# Substitutions in a minibinder against an Actinomadura histidine kinase

The target was a histidine kinase from Actinomadura.

Target sequence: MTQDQALQEQHPPREQALPEQVAREQEAPREQAPREQEGAPGRVRGILTALDTLADQAEITMKTLRGGLDDLPLSGVVDALELLMHNVEVLHQMVSAVNERAAQIREREVTERPAGAALETMDSALVTLGYGQETAMSIHRLLSLGRRELVLVDEGEV

Starting minibinder sequence: MNEEFARELEELMEELEDAYDVFQETRTRGDFEEYVRAKDEFFDLIEDNFEDYRAYSRSDGGEALFELFARVL

In silico complex, binder last:
């Protein structure tokens, strides 16, 4: 019934079991072959996994923000906006890179299929994606203007 | 209020709104690029004249300015 016995039970068994099981699994040839020789499919999976992980971290960050929001002073809001502007800039860079790749693929399709509904759809998509990319720039610029006003208040300039 | 800034800003607001409307109707790359150009000039004026922008945003023109932000950006 003691609370101390339940806490101590969870530490030792897990720690020692993991190293020995990992060692046994690492001796299986087929489980080890693909890990350090990833080709193009592995690189694509790596990109998609990284983007998915970013979204997971953003959700964690949002929960942290909500949990401490009432403690955030004006100077903290100003600092948070600068950090958010940097995140928007990186988001813009990531969107730009993906859009550039889409445009490169479209150019290849022109060589293979110079006309047709598929190319027209790709052209429409690239315009829409370009607008989304510019929207990220607009967000950054608006956050910058708002932050500059709050800096004046924080510094007693107004 | 800086009246010369206000006139320049209102001109760029109209140009940006027009470029947005044209792009949304045509969805061409050329019209998109004109929208981007108009947007850049609009923000450049604001960013380079921050005190005048602050004064304008609190004037009678400020409501139209913020409605433009919401509609075309």
């Amino acid at each position: 019934m003691t609370q101390d016995q339940a806490l101590q039970e969870q530490h030792p068994p897990r720690e020692q079991a993991l190293p020995e099981q990992v060692a046994r699994e690492q001796e299986a040839p087929r489980e080890q072959a693909p890990r350090e020789q990833e080709g193009a499919p592995g690189r694509v999976r790596g990109i998609l996994t990284a983007l998915d992980t970013l979204a997971d971290q953003a959700e964690i960050t949002m929960k942290t923000l909500r949990g401490g929001l009432d403690d955030l002073p004006l100077s903290g809001v100003v600092d948070a906006l600068e950090l958010l502007m940097h995140n928007v800039e990186v988001l813009h860079q990531m969107v730009s890179a993906v859009n550039e790749r889409a445009a490169q693929i479209r150019e290849r399709e022109v060589t293979e299929r110079p006309a047709g509904a598929a190319l027209e759809t790709m052209d429409s998509a690239l315009v829409t994606l370009g607008y989304g990319q510019e929207t990220a720039m607009s967000i950054h610029r608006l956050l910058s203007l708002g932050r500059r006003e709050l800096v004046l208040v924080d510094e007693g300039e107004v | 209020m800086n009246e010369e800034f206000a006139r320049e800003l209102e001109e760029l607001m109209e140009e940006l709104e027009d470029a947005y409307d044209v792009f949304q109707e045509t969805r061409t790359r050329g019209d998109f690029e004109e929208y981007v150009r108009a947007k850049d000039e609009f923000f450049d004026l604001i960013e380079d004249n921050f005190e005048d922008y602050r004064a304008y945003s609190r004037s009678d023109g400020g409501e139209a300015l913020f409605e433009l932000f919401a509609r075309v950006l």

All structures and binding outcomes described here were computed, and none was tested by experiment.

## The hydrophobic patches and their margins

The first step was L73A, at the binder's C-terminus, and it lowered predicted affinity relative to the starting design. L73 had rested against target L142, whereas alanine only grazed that residue and target T135 and S138. A methyl group was probably too short to replace the nonpolar contact between the leucines, and L73 was kept.

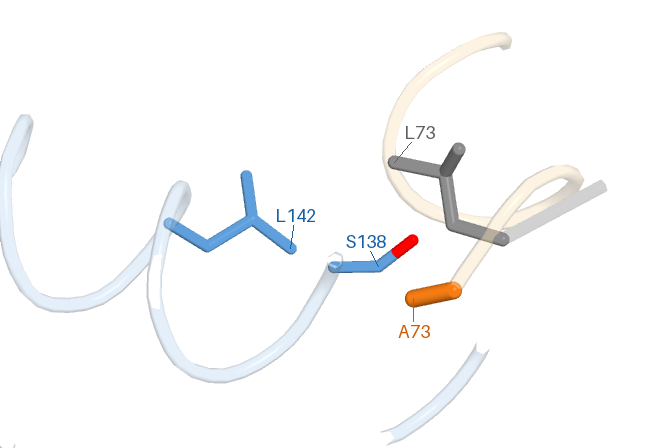
Close-up of L73A, with the old side chain in gray, the new one in orange, and target S138 and L142 in blue. Each close-up shows one of several predicted models, with close polar atoms joined by dashes; a bond that most other predictions lack is treated as absent in the text.

The F23E variant was predicted to be a weaker binder than the starting design. In the binder's first helix, F23 had covered target V127 and Y131. Glutamate stayed against Y131 and hydrogen-bonded to it, and binder Y20 also met that ring, but the V127 contact disappeared, as did the distant one between binder L73 and target L142. The hydrogen bond apparently did not compensate for putting a charge in place of an aromatic ring on this largely nonpolar patch.

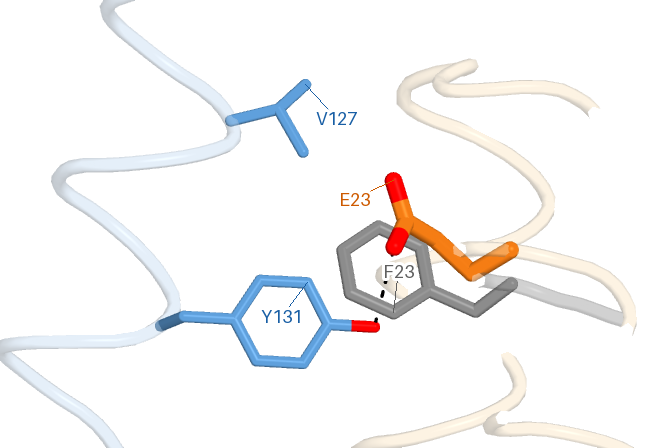
F23E is shown beside target V127 and Y131.

Relative to the starting design, I46Y was computed to strongly disfavor complex formation. I46, in the second helix, had lain against target L145. The variant could not be placed reliably on the target, so its contacts gave no explanation. One plausible reading is that the longer, polar-tipped tyrosine did not fit a space suited to isoleucine.

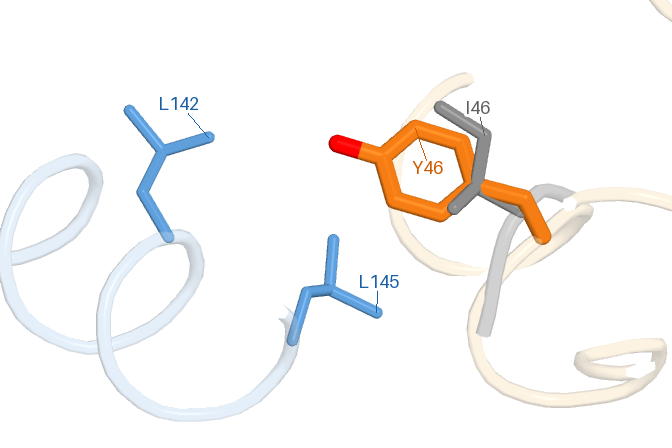
I46Y is shown with target L142 and L145.

Predicted affinity for R29Q+V72Y was improved. R29, in the second helix, had only brushed target V127, and V72, in the terminal loop, had been similarly marginal at target Y131. Neither new side chain made a lasting contact with the target, so the contacts did not explain the gain, and neither substitution could be credited separately. Both were carried forward in the new best design so far.

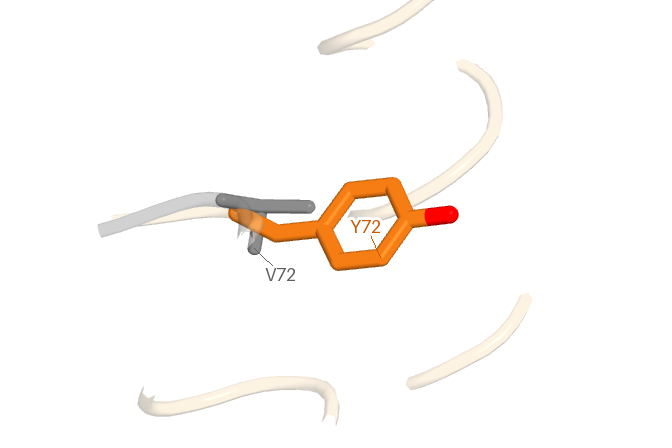
Close-up of V72Y, with no target residue near enough to be drawn.

The Y53E variant was modelled as a much weaker binder than the best design so far. From the third helix, Y53 had leaned on target L145, while glutamate found no stable partner. Binder F50 also left L145 and met target L152 instead. The size of the loss may reflect this wider disruption, in which a single substitution took both rings away from the same leucine.

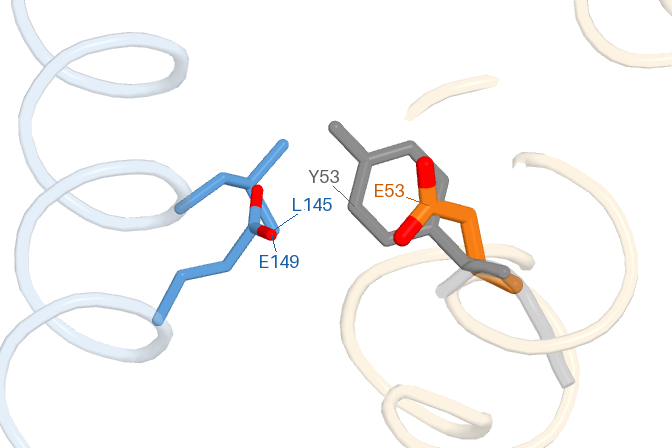
Y53E is shown with target L145 and E149.

## Charged and aromatic contacts along the target helix

Compared with the best design so far, K39R+Y53F was predicted to make complex formation far less favorable. K39, in the second helix, had formed a salt bridge with target E134 and hydrogen bonds to the E134 backbone and target S138. Arginine preserved these polar interactions but lost lysine's close packing against E134. Phenylalanine at position 53 gave up target L145 and only skimmed E149. Both substitutions were chemically conservative, yet each removed a packing contact, and either could have caused the decline.

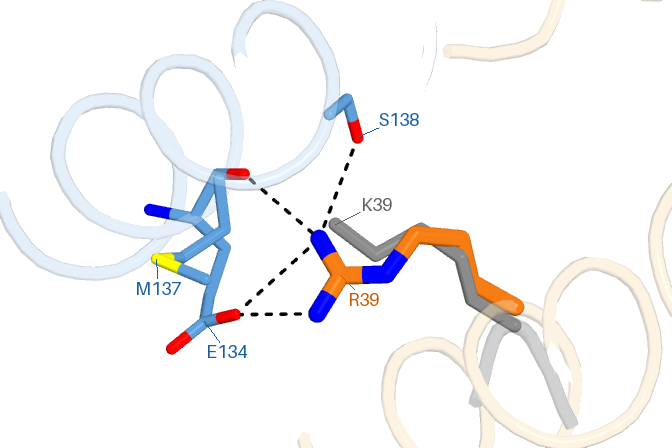
K39R is shown with target E134, M137 and S138.

For F32L+F43W, both in the second helix, computed affinity was reduced. Leucine retained the contacts of F32 with target G130 and Y131 but did not reach E134. Tryptophan, like F43, lay across target R141, L142 and L145. Elsewhere, binder K39 lost its hydrogen bond to the E134 backbone and binder D44 its salt bridge with R141, while binder F50 gained target L152. The altered shapes may have disturbed the neighboring polar interactions, although this step alone could not show which substitution was responsible.

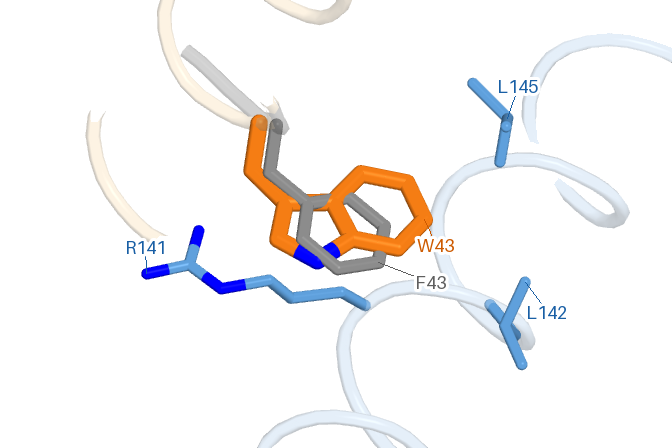
F43W is shown against target R141, L142 and L145.

The F50M variant was expected to bind more weakly than the best design so far. F50, in the third helix, had spanned target L145, R148 and E149. Methionine held L145 and R148 but not E149, and binder Y53 lost its own contact with L145. Hydrophobicity alone therefore seemed insufficient. A broad, rigid ring can cover a leucine together with the aliphatic parts of nearby charged residues, and here it may also have helped to position Y53.

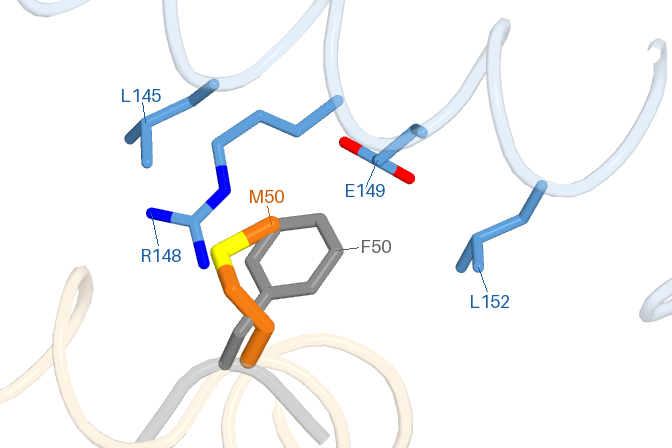
F50M is shown with target L145, R148, E149 and L152.

Against the best design so far, F43W+F50H strongly disfavored complex formation in the prediction. The original phenylalanines had together covered target R141, L142, L145, R148 and E149, but no dependable bound arrangement emerged for the variant. Enlarging one ring while making the other smaller and more polar may have spoiled their shared fit around L145, though the individual effects could not be separated.

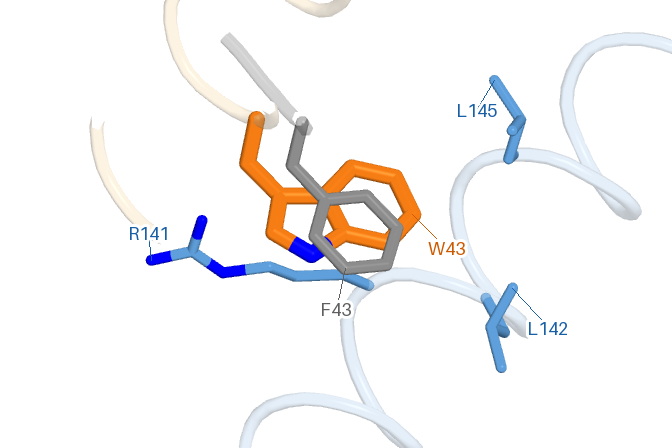
The F43W substitution of this pair is shown with target R141, L142 and L145.

## Around target Y131 and L145

Modelled affinity was compromised by Y35N+E51H. Y35, in the second helix, had pressed against target Y131, which asparagine scarcely reached. E51, in the third helix, had made only a glancing contact with target L152, and histidine made no persistent contact at all. Loss of the packing between the tyrosines was the likelier cause, but neither substitution was tried alone.

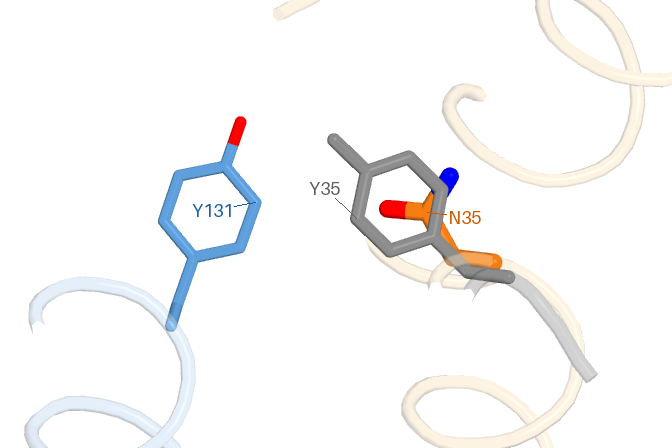
Y35N is shown beside target Y131.

The Y35E+F50M variant was predicted to be a far weaker binder than the best design so far. Y35 had engaged target Y131, and F50 the patch around target L145, but the variant's position was too uncertain for new contacts to be assigned. Because F50M alone had cost less, Y35E appeared to add to the damage. A carboxylate would be a poor replacement for the aromatic surface facing Y131.

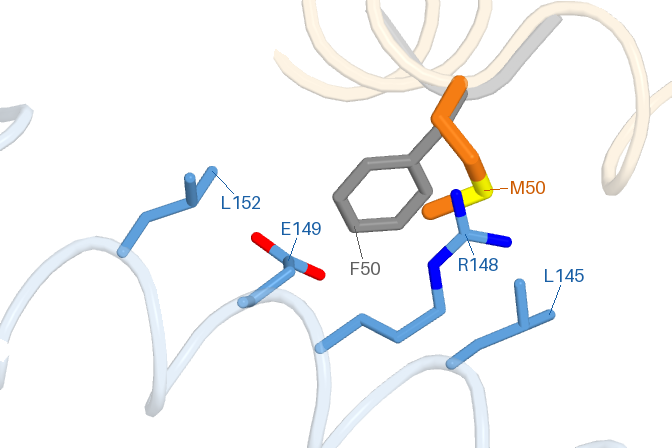
F50M is shown with target L145, R148, E149 and L152, with the variant superimposed on the earlier design's pose.

Relative to the best design so far, Y35L+D40R was computed to hinder complex formation greatly. Leucine kept the contact with target Y131. D40, also in the second helix, had formed a salt bridge with target R141, a residue that the new arginine hardly met. Binder K39 lost both its salt bridge and its backbone hydrogen bond with target E134, and binder Y53 came away from target L145. Repulsion between R40 and R141 could have unsettled the interface, although a contribution from Y35L could not be excluded.

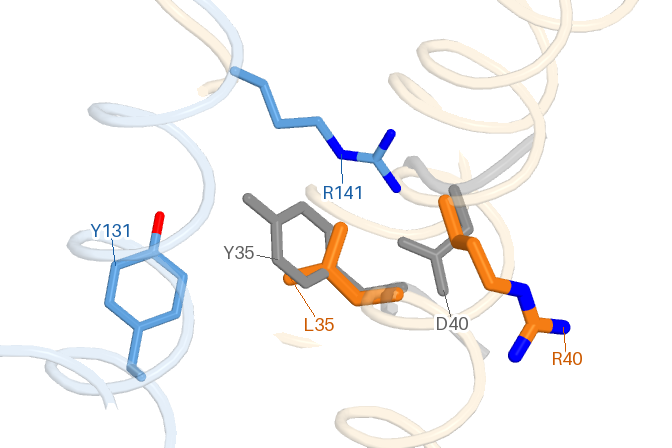
Y35L+D40R is shown with target Y131 and R141.

Predicted affinity fell sharply with I46S+F50L. Serine still contacted target L145, as isoleucine had, but offered much less nonpolar surface. Leucine at position 50 kept target R148 and reached L152, while losing L145 and E149. The contacts of binder F23 with target Y131 and of binder R54 with target L152 also vanished. Together, the substitutions probably left L145 poorly covered.

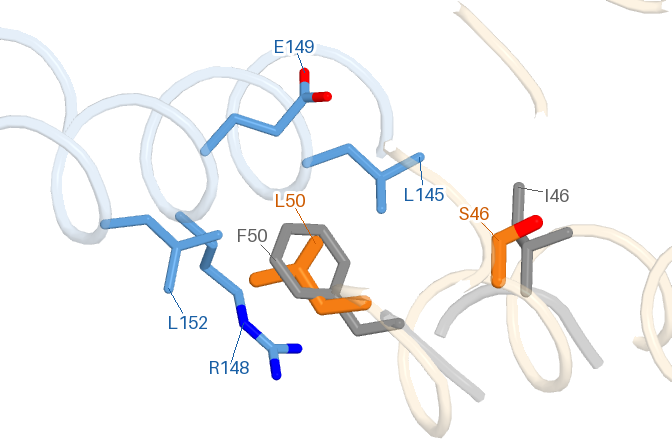
I46S+F50L is shown with target L145, R148, E149 and L152.

The F43V+F50Y variant was modelled as binding much more weakly than the best design so far. Both phenylalanines had flanked target L145, and the calculation did not settle on a trustworthy complex once they were replaced. Valine may have left a gap over target R141 and L142, or the tyrosine hydroxyl may have been hard to accommodate, but there were no reliable contacts to decide the matter.

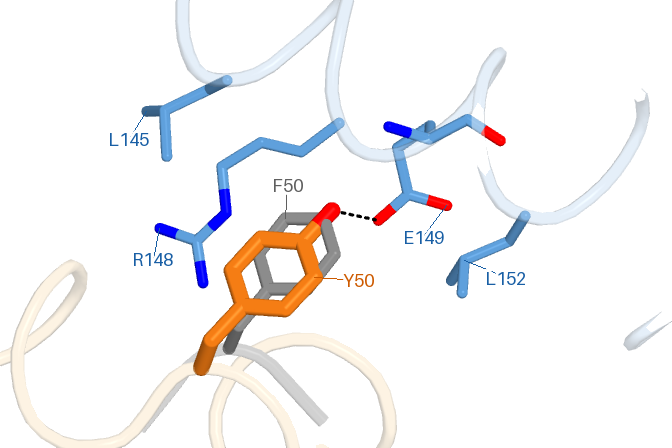
F50Y is shown with target L145, R148, E149 and L152.

## Beside target L142 and G130

Compared with the best design so far, which still differed from the start only by R29Q+V72Y, F69V was predicted to strongly disfavor complex formation. Valine in the fourth helix remained in contact with target L142, as F69 had been. However, binder L73 lost L142 and binder Y53 lost target L145. The large ring thus seemed to support the placement of other interface residues in addition to making its own contact.

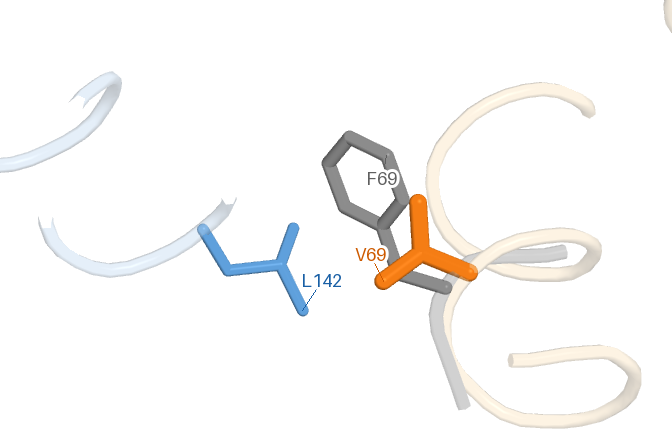
F69V is shown beside target L142.

With F32L alone, predicted affinity improved, and the substitution was kept. F32 had contacted target G130, Y131 and E134, while leucine contacted only G130 and Y131. The smaller side chain may have fitted more comfortably beside the charged E134, although no new contact accounted for the gain. Since F32L+F43W had fared worse on the same background, this result pointed to tryptophan at position 43 as the liability in that pair.

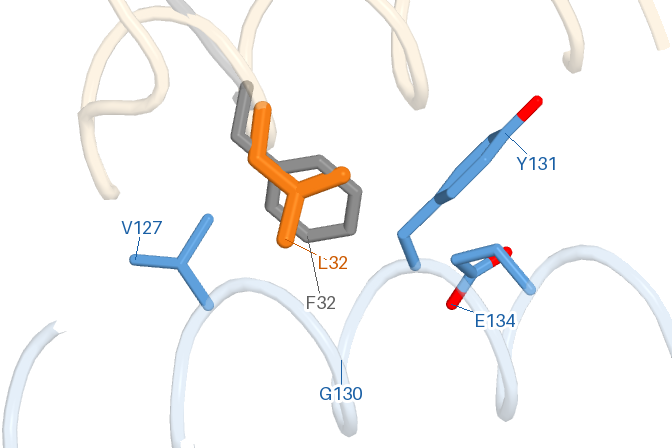
F32L is shown with target V127, G130, Y131 and E134.

## The interface as a whole

The best design overall carried R29Q+F32L+V72Y. Its interface was modelled with confidence, and it was predicted to bind far better than the starting design.

Final sequence: MNEEFARELEELMEELEDAYDVFQETRTQGDLEEYVRAKDEFFDLIEDNFEDYRAYSRSDGGEALFELFARYL

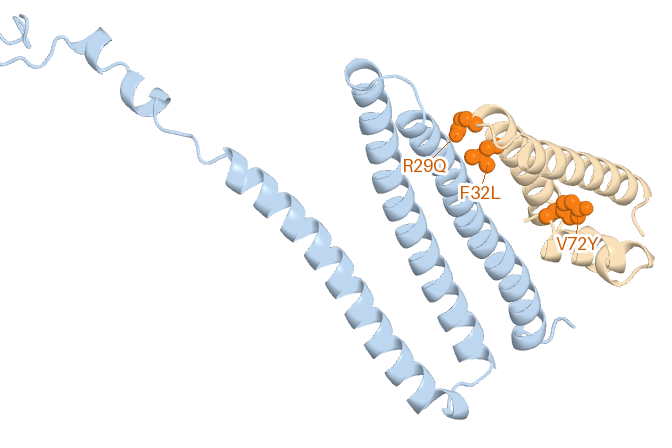
The final complex is shown with the target in pale blue, the binder in pale orange, and the side chains that differ from the start as orange spheres.

The predictions favored a binder that covered the nonpolar patches of the target helix and complemented the charges between them. Around target V127, G130 and Y131, they preferred aromatic residues at binder positions 23 and 35, and leucine over phenylalanine at 32. Binder R27 also hydrogen-bonded to target T128 in the final model. In the middle, binder V36 lay against target E134, K39 paired with target E134 and S138, and the acidic D40, D44 and E47 formed salt bridges with target R141. Further along, binder F43, F69 and L73 enclosed target L142, while F43, I46, F50 and Y53 surrounded target L145.

Single substitutions argued against a negative charge at binder position 23 or 53, a smaller side chain at 69 or 73, tyrosine at 46 and methionine at 50. Paired substitutions argued against tryptophan at 43 and glutamate at 35 and, less certainly, against replacing K39 or reversing the charge of D40. Overall, the predictions favored keeping the hydrophobic cluster around target L142 and L145 and the central salt bridges intact, with the gains arising nearer target V127 and Y131.